The target is a helix-turn-helix transcriptional regulator from Burkholderiaceae, possibly a single domain of the full protein. Its binding site spans helices and neighboring loops, where a cluster of arginines lies alongside serines, a leucine and a few acidic side chains.

Target sequence: MHSQNLAFGKALRSLRKARKATQRDLAVRARLDRSYISSLELGEASPTLDTLLALSRALGISLTEFAAAIERELDSTQSHPQPSES

Starting minibinder, 93 residues: GREEIRREFRRFMRDGRGFYEEDAAAEIAAAGSAGEARRAAERQLRDFQDFQQKMIALWARRYGLSPEIIEDLREIAREAREAIREYAERLLA

Here is the predicted structure of the unmutated complex.
Amino acid sequence: MHSQNLAFGKALRSLRKARKATQRDLAVRARLDRSYISSLELGEASPTLDTLLALSRALGISLTEFAAAIERELDSTQSHPQPSES
Amino acid sequence: GREEIRREFRRFMRDGRGFYEEDAAAEIAAAGSAGEARRAAERQLRDFQDFQQKMIALWARRYGLSPEIIEDLREIAREAREAIREYAERLLA
């Protein structure tokens, strides 16, 4: 649950920054609260389908591209050192 | 415990502060006047405060926080707002 939210948040942040958009710009275009964008990028919330569609349109990307970005973030967590030192 | 929640919330506010600082820097850089730049900075401070209020409410409900711990979170939030204000002032100088 939380790791998926973090992967989504990282993917969203990466896609937004590639478009050189502020969180405020994205919020206006997607008709979402700026605080909700912040929560998503921090992994504190899961997006609804309506939210995902709004963000996809606001970013000018397909859901397929969005999914690919999320998968890249999930795969990158596999390339990091595992928290097995405890 | 109370100290762990404070530590976690400080980290959370630091990370969130970074987003609002990034947006402030971008909007100030794009501003066509000193007035526009200052309004952009003030807008980012207001947005961050709104974010903080919503997050404190969420954490209070999620973790069943006492009023004393909620006030701790408000103090941490005020510190983070002061940091953004100082950052923005440096950009406006």

The binder meets the site with two helices. Helix 1 reaches target R13, Q23, R34, S38 and L42, while helix 2 reaches target R24, D33, R34, S35 and E44. All structures here are predictions, and each effect on binding is computed from the modelled interface, not measured. Every mutant is compared with its parent, the best design up to that point, and substitutions always refer to the binder.

Problem: What does F19S, in helix 1, do to predicted binding?

Solution: F19S is disfavored by the calculation. In the parent, the F19 ring rests against target R13, Q23, E41 and L42, whereas the mutant cannot be placed reliably on the target. Serine is probably too small and polar to cover the leucine and the hydrocarbon stems of the longer side chains. The parent is kept.

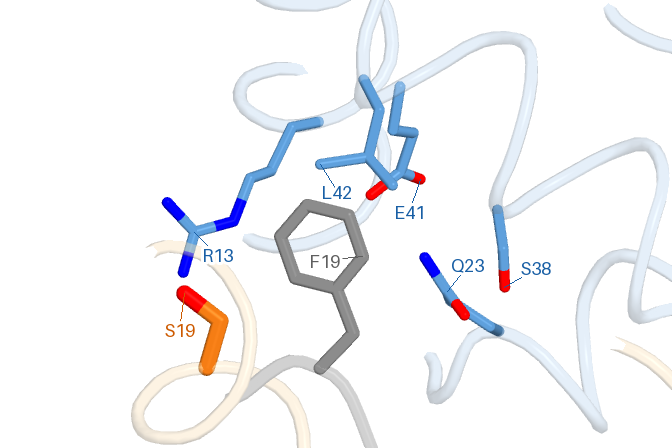
F19S laid onto the parent's pose near target R13, Q23, S38, E41 and L42, with the old side chain gray, the new one orange and target residues blue. Here and below, any dashes link polar atoms that lie close in one sampled model; the text follows the consensus of the predictions, so the two can differ.

Problem: How does Y20R+Q44L+D47P, spread over helices 1 and 2, fare?

Solution: This mutant is expected to be a much weaker binder and is dropped. All three original residues engage target R34: Y20 lies against it while hydrogen bonding to target S38, Q44 hydrogen bonds to it, and D47 forms salt bridges with it and target R24. No dependable complex emerges for the mutant. Arginine could repel R34 and proline could distort helix 2, but their effects cannot be separated.

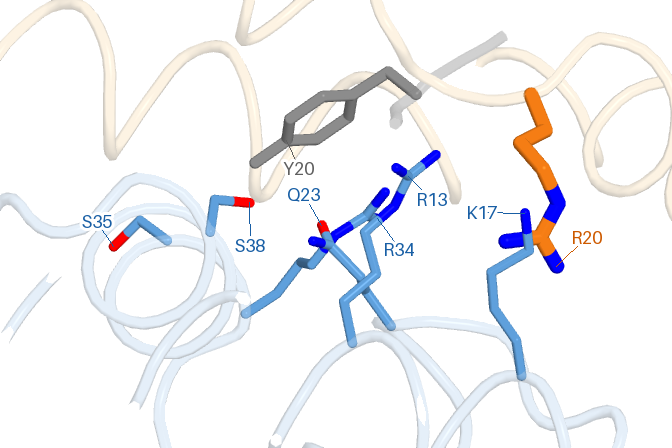
Y20R superimposed on the parent's pose, with target residues including R34, S35 and S38.

Problem: What follows from reversing a charge in helix 1 with E27K?

Solution: The calculation strongly disfavors E27K, so glutamate stays. E27 only grazes target T22 and R24, yet the mutant has no well-defined binding position. Such light contact does not explain so large an effect, although a lysine may be repelled by the nearby target arginines.

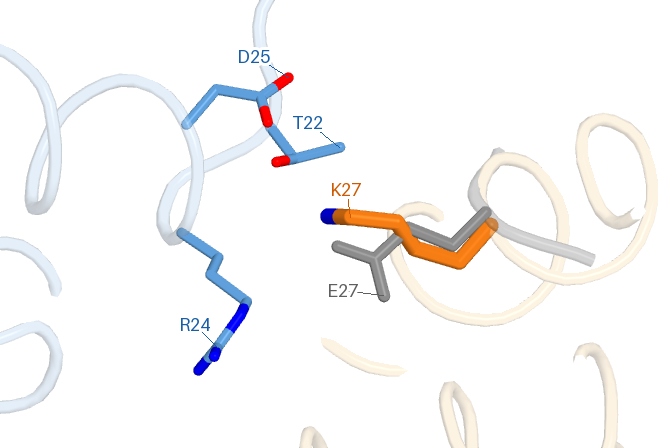
E27K overlaid on the parent's pose beside target T22, R24 and D25.

Problem: What happens when F12L replaces a ring in helix 1 with a branched chain?

Solution: F12L is expected to be a stronger binder and becomes the parent. Leucine sits against target L42 and E44 just as phenylalanine does, and binder M55 now touches target E44 too. The smaller side chain may preserve the hydrophobic contact while letting helix 2 settle closer.

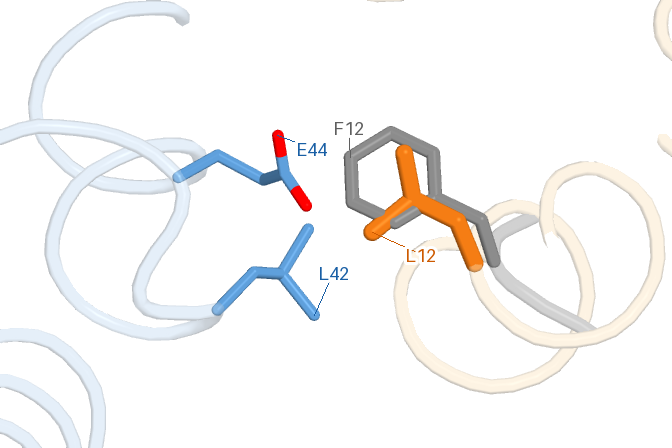
F12L with target L42 and E44.

Problem: How does Y20Q, in helix 1, compare with the parent?

Solution: Weaker binding is predicted for Y20Q, and tyrosine is retained. Y20 lies against target R34 and S38 and hydrogen bonds to S38, but glutamine merely brushes R34. Binder F51 and K54 also lose their contacts with target S35, though binder D50 gains a hydrogen bond to it. A flexible amide seems a poor substitute for a rigid ring that both covers surface and positions a hydroxyl.

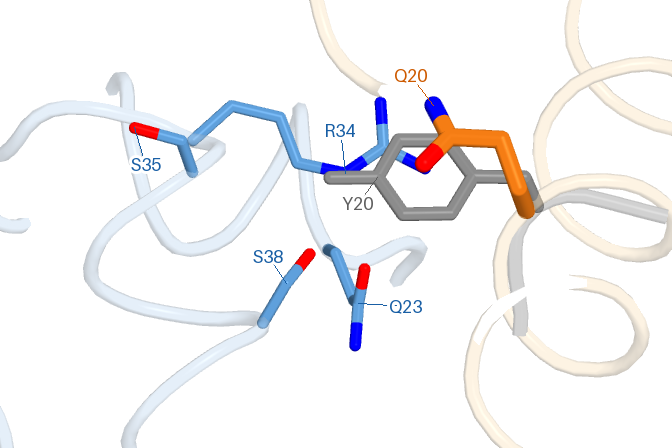
Y20Q with target Q23, R34, S35 and S38.

Problem: What is the effect of replacing two aromatic residues through F19L+W59N?

Solution: The pair is favored by the calculation, and both substitutions carry forward. In helix 1, L19 still covers target R13, Q23 and L42, giving up only E41. In helix 2, N59 lacks the hydrogen bond that W59 makes to target E44, and binder R62 loses its salt bridge to that glutamate. These losses do not explain the gain. Leucine may simply fit better, supplying hydrophobic surface that serine lacks without the bulk of a ring.

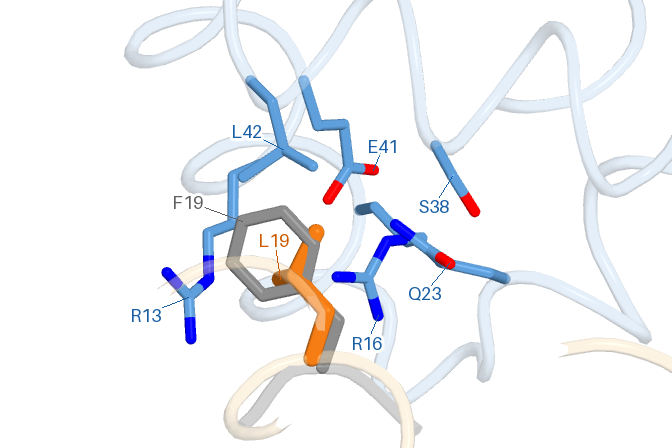
F19L with target R13, R16, Q23, S38, E41 and L42.

Problem: What comes of changing three acidic residues with E22D+E27D+D47H?

Solution: Much weaker binding is expected, and the parent stands. In helix 1, E22 pairs with target R13 and K17, and E27 sits near the like charge of target D25. In helix 2, D47 pairs with target R24 and R34. The mutant's placement is uncertain. A shorter acid at position 22 may fall short of its partners, and histidine removes the negative charge at 47, but neither change is tested alone.

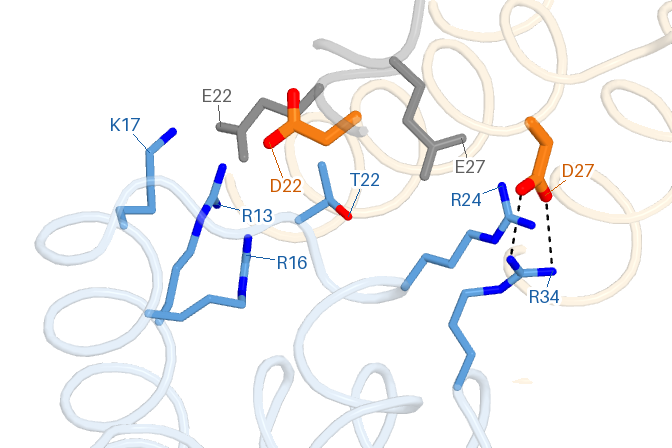
E22D+E27D with target R13, R16, K17, T22, R24 and R34.

Problem: How does the calculation treat Y20F+E22V, both in helix 1?

Solution: It disfavors the pair heavily, and neither is kept. Phenylalanine lacks the hydroxyl through which Y20 bonds to target S38, and valine cannot reproduce the salt bridges from E22 to target R13 and K17. With no trustworthy model of the new complex, either loss, or both, could be responsible.

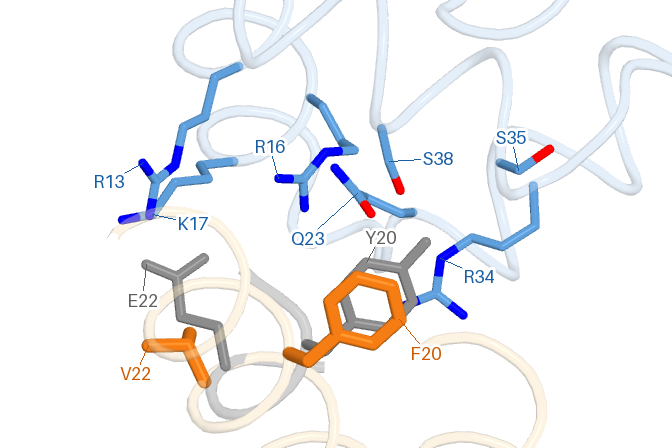
Y20F+E22V laid onto the parent's pose, with target residues including R13, K17, R34 and S38.

Problem: What does Q44I+L58M+N59W, all in helix 2, do?

Solution: This mutant is expected to be a stronger binder and takes over as parent. Where L58 and N59 make no lasting contact, M58 and the returning W59 both lean on target E44, and W59 hydrogen bonds to it. Binder R62 regains its salt bridge to that glutamate, and binder M55 reaches target S39. In exchange, I44 gives up the hydrogen bond from Q44 to target R34, and binder D47 loses its bridge to target R24. Enclosing target E44 plausibly outweighs those costs, though no single substitution can take the credit.

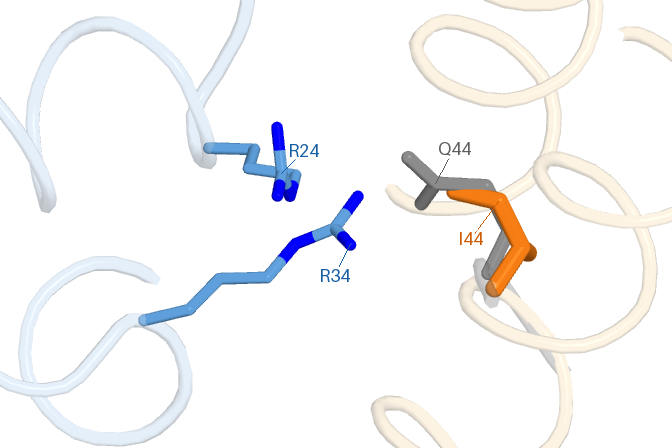
Q44I with target R24 and R34.

Problem: Where does D15P+E27F, in helix 1, stand against the parent?

Solution: D15P+E27F is strongly disfavored by the calculation and is set aside. D15 lightly touches target L42, and E27 now rests on target R24. The mutant finds no convincing position. Proline may disrupt the helix, while phenylalanine removes a negative charge beside a target arginine.

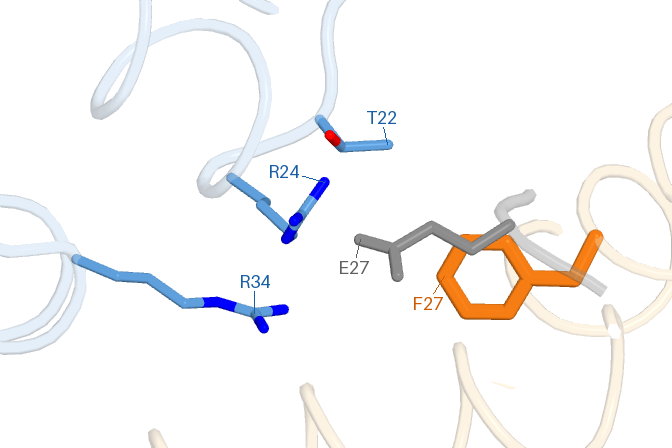
E27F superimposed on the parent's pose near target T22, R24 and R34.

Problem: What results from K54R+M58G in helix 2?

Solution: Predicted binding is about the same, so the parent remains. Like lysine, R54 forms a salt bridge with target D33 and a hydrogen bond with S35, and it adds contact with target Y36. G58 loses the methionine's contact with target E44. The gain and loss may cancel, or both may be minor.

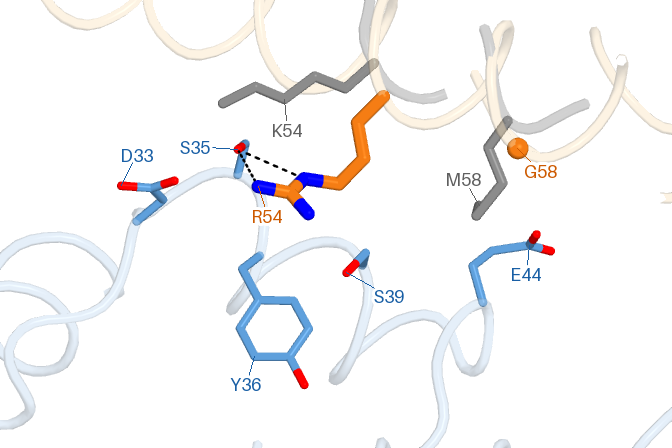
K54R+M58G with target D33, S35, Y36, S39 and E44.

Problem: How does R11V+D23L+E27R, along helix 1, turn out?

Solution: A far weaker binder is expected, and nothing carries forward. R11 has no regular partner on the target, but D23 nestles against target T22, Q23 and R34, accepts backbone hydrogen bonds from Q23 and R24, and forms a salt bridge with R34. Leucine can make none of those polar bonds, and E27R brings a positive charge toward target R24. Either could explain why the mutant cannot be positioned with confidence.

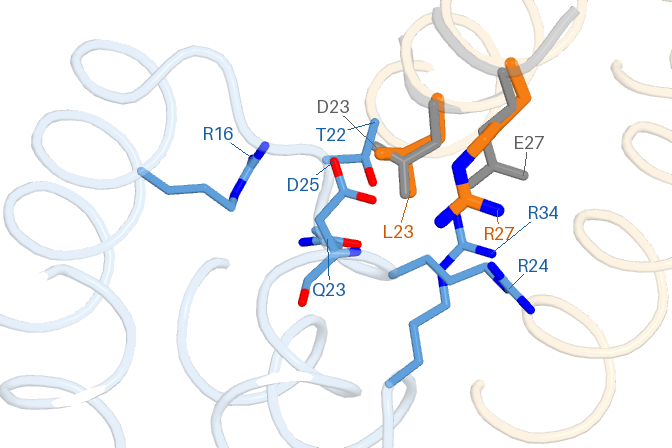
D23L+E27R overlaid on the parent's pose with target R16, T22, Q23, R24, D25 and R34.

Problem: What happens when R11Y+L19F puts two aromatic rings into helix 1?

Solution: The calculation disfavors this mutant, leaving the parent in place. Position 11 makes no consistent target contact with either side chain. F19 touches target R13 and L42 as leucine does, but trades Q23 for E41. Binder D23 also loses its bond to the backbone of target R24, and binder M55 leaves target S39. Together with F19L+W59N, this suggests that leucine fits position 19 better, although both comparisons include a second substitution.

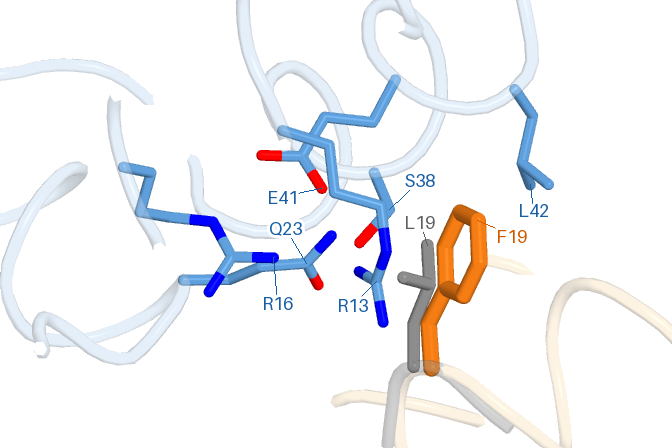
L19F with target R13, R16, Q23, S38, E41 and L42.

Problem: What is predicted for L12I+R14S+D23L in helix 1?

Solution: Binding is expected to be much weaker, and the mutant is discarded. In the parent, L12 contacts target L42 and E44, R14 has no stable target partner, and D23 holds target R34 and the backbone of Q23 and R24. The mutant yields no reliable complex. Losing the aspartate is a likely cause, though beta-branched isoleucine might also fit poorly at position 12.

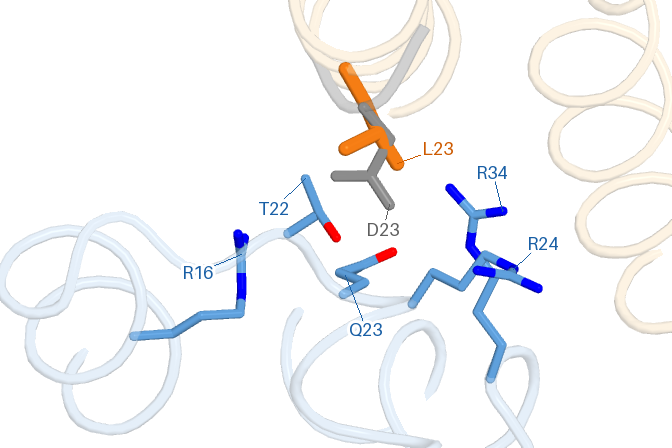
D23L laid onto the parent's pose with target R16, T22, Q23, R24 and R34.

Problem: How does D23E+R43A, lengthening an acid in helix 1 and trimming an arginine from helix 2, fare?

Solution: It is strongly disfavored by the calculation and is not adopted. E23 keeps the salt bridge to target R34 and the backbone bond to Q23, and adds a bridge to R16, but misses the backbone of R24. A43 removes a like charge beside target R24 along with most of the packing there. Binder E27, D50 and F51 gain interactions with target R24, S35 and S39, respectively. The contacts do not readily explain so large a drop, though the lost backbone bond or packing may matter more than the additions.

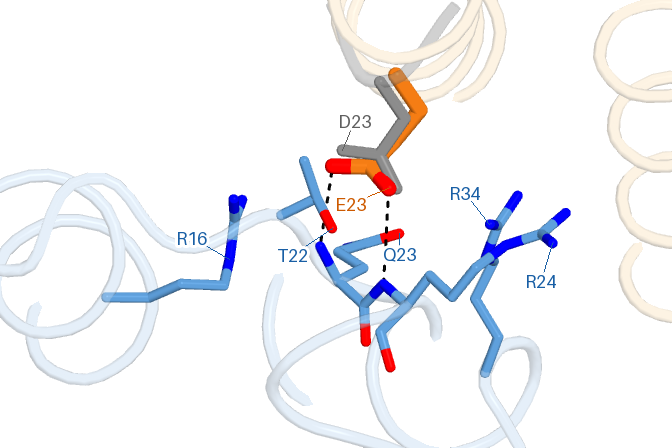
D23E with target R16, T22, Q23, R24 and R34.

Problem: What does I84L do in helix 3?

Solution: The calculation is essentially indifferent to I84L, and the parent is kept. Neither side chain engages the target steadily, so exchanging these similar hydrophobic residues probably leaves the interface undisturbed.

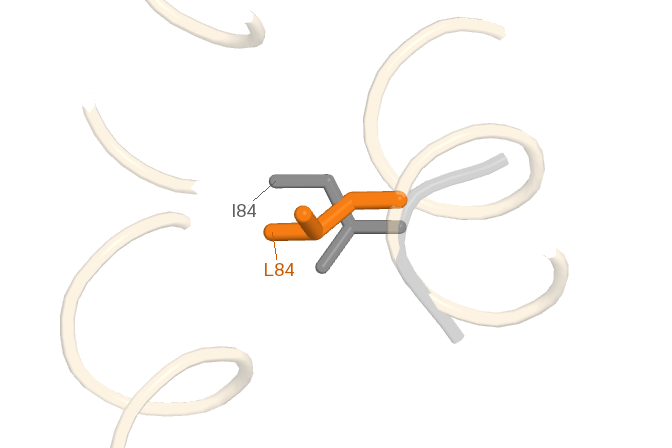
I84L, with no target residue close enough to be drawn.

Problem: What is the effect of D23L+I44E, in helices 1 and 2?

Solution: This mutant is expected to be a much weaker binder and is left behind. D23L removes the bonds to the target's Q23 and R24 backbone and R34 side chain, while I44E places an acid where isoleucine only skims R34. No credible binding arrangement results. A negative charge at position 44 apparently cannot stand in for the aspartate, and it may carry a cost of its own.

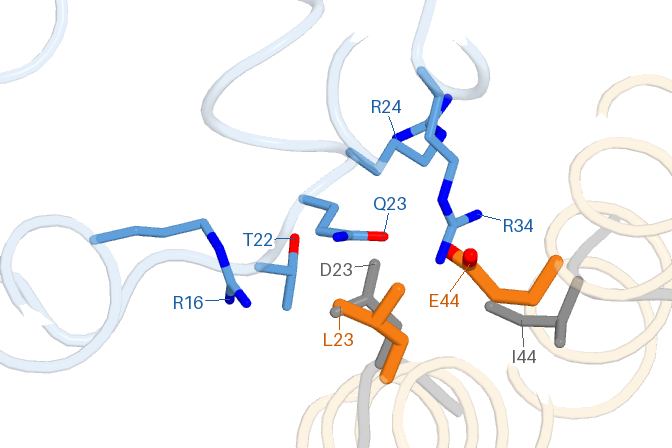
D23L+I44E superimposed on the parent's pose with target R16, T22, Q23, R24 and R34.

The best design overall is the Q44I+L58M+N59W mutant, which differs from the start by F12L+F19L+Q44I+L58M. Its interface is modelled with confidence, and it is expected to be a far stronger binder than the starting design.

Final sequence: GREEIRREFRRLMRDGRGLYEEDAAAEIAAAGSAGEARRAAERILRDFQDFQQKMIAMWARRYGLSPEIIEDLREIAREAREAIREYAERLLA

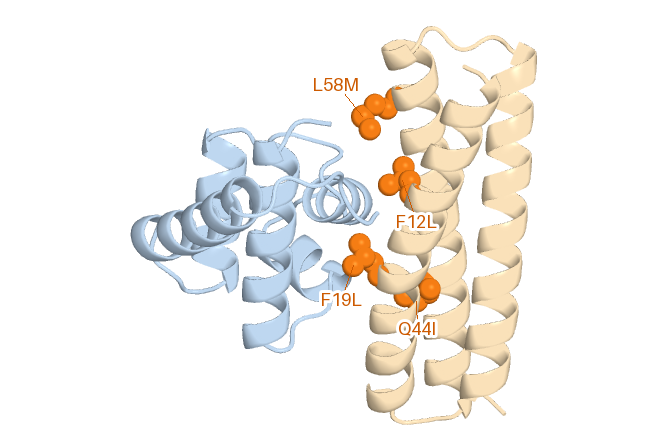
The whole final complex, with the target pale blue, the binder pale orange and the side chains that differ from the start as orange spheres.

Against this target, the predictions favor acidic residues facing the basic patch: binder E22 toward target R13 and K17, D47 toward target R34, and D23 toward both R34 and the backbone of Q23 and R24. Every mutant that replaces D23 is strongly disfavored, even with glutamate, although each carries other substitutions. Around target L42, they favor leucine at binder positions 12 and 19, with tyrosine at 20 to cover target R34 and bond to S38. Binder F51 also packs here but is never varied.

Along helix 2, lysine or arginine at 54 appears to suit target D33 and S35, and the favored design surrounds target E44 with M55, M58, W59 and R62, though M58 may be dispensable. The predictions argue against serine at 19, glutamine at 20 and a positive charge at 27. With less certainty, because the substitutions come in groups, they also argue against removing the acids that face the target's arginines or putting proline into either interface helix.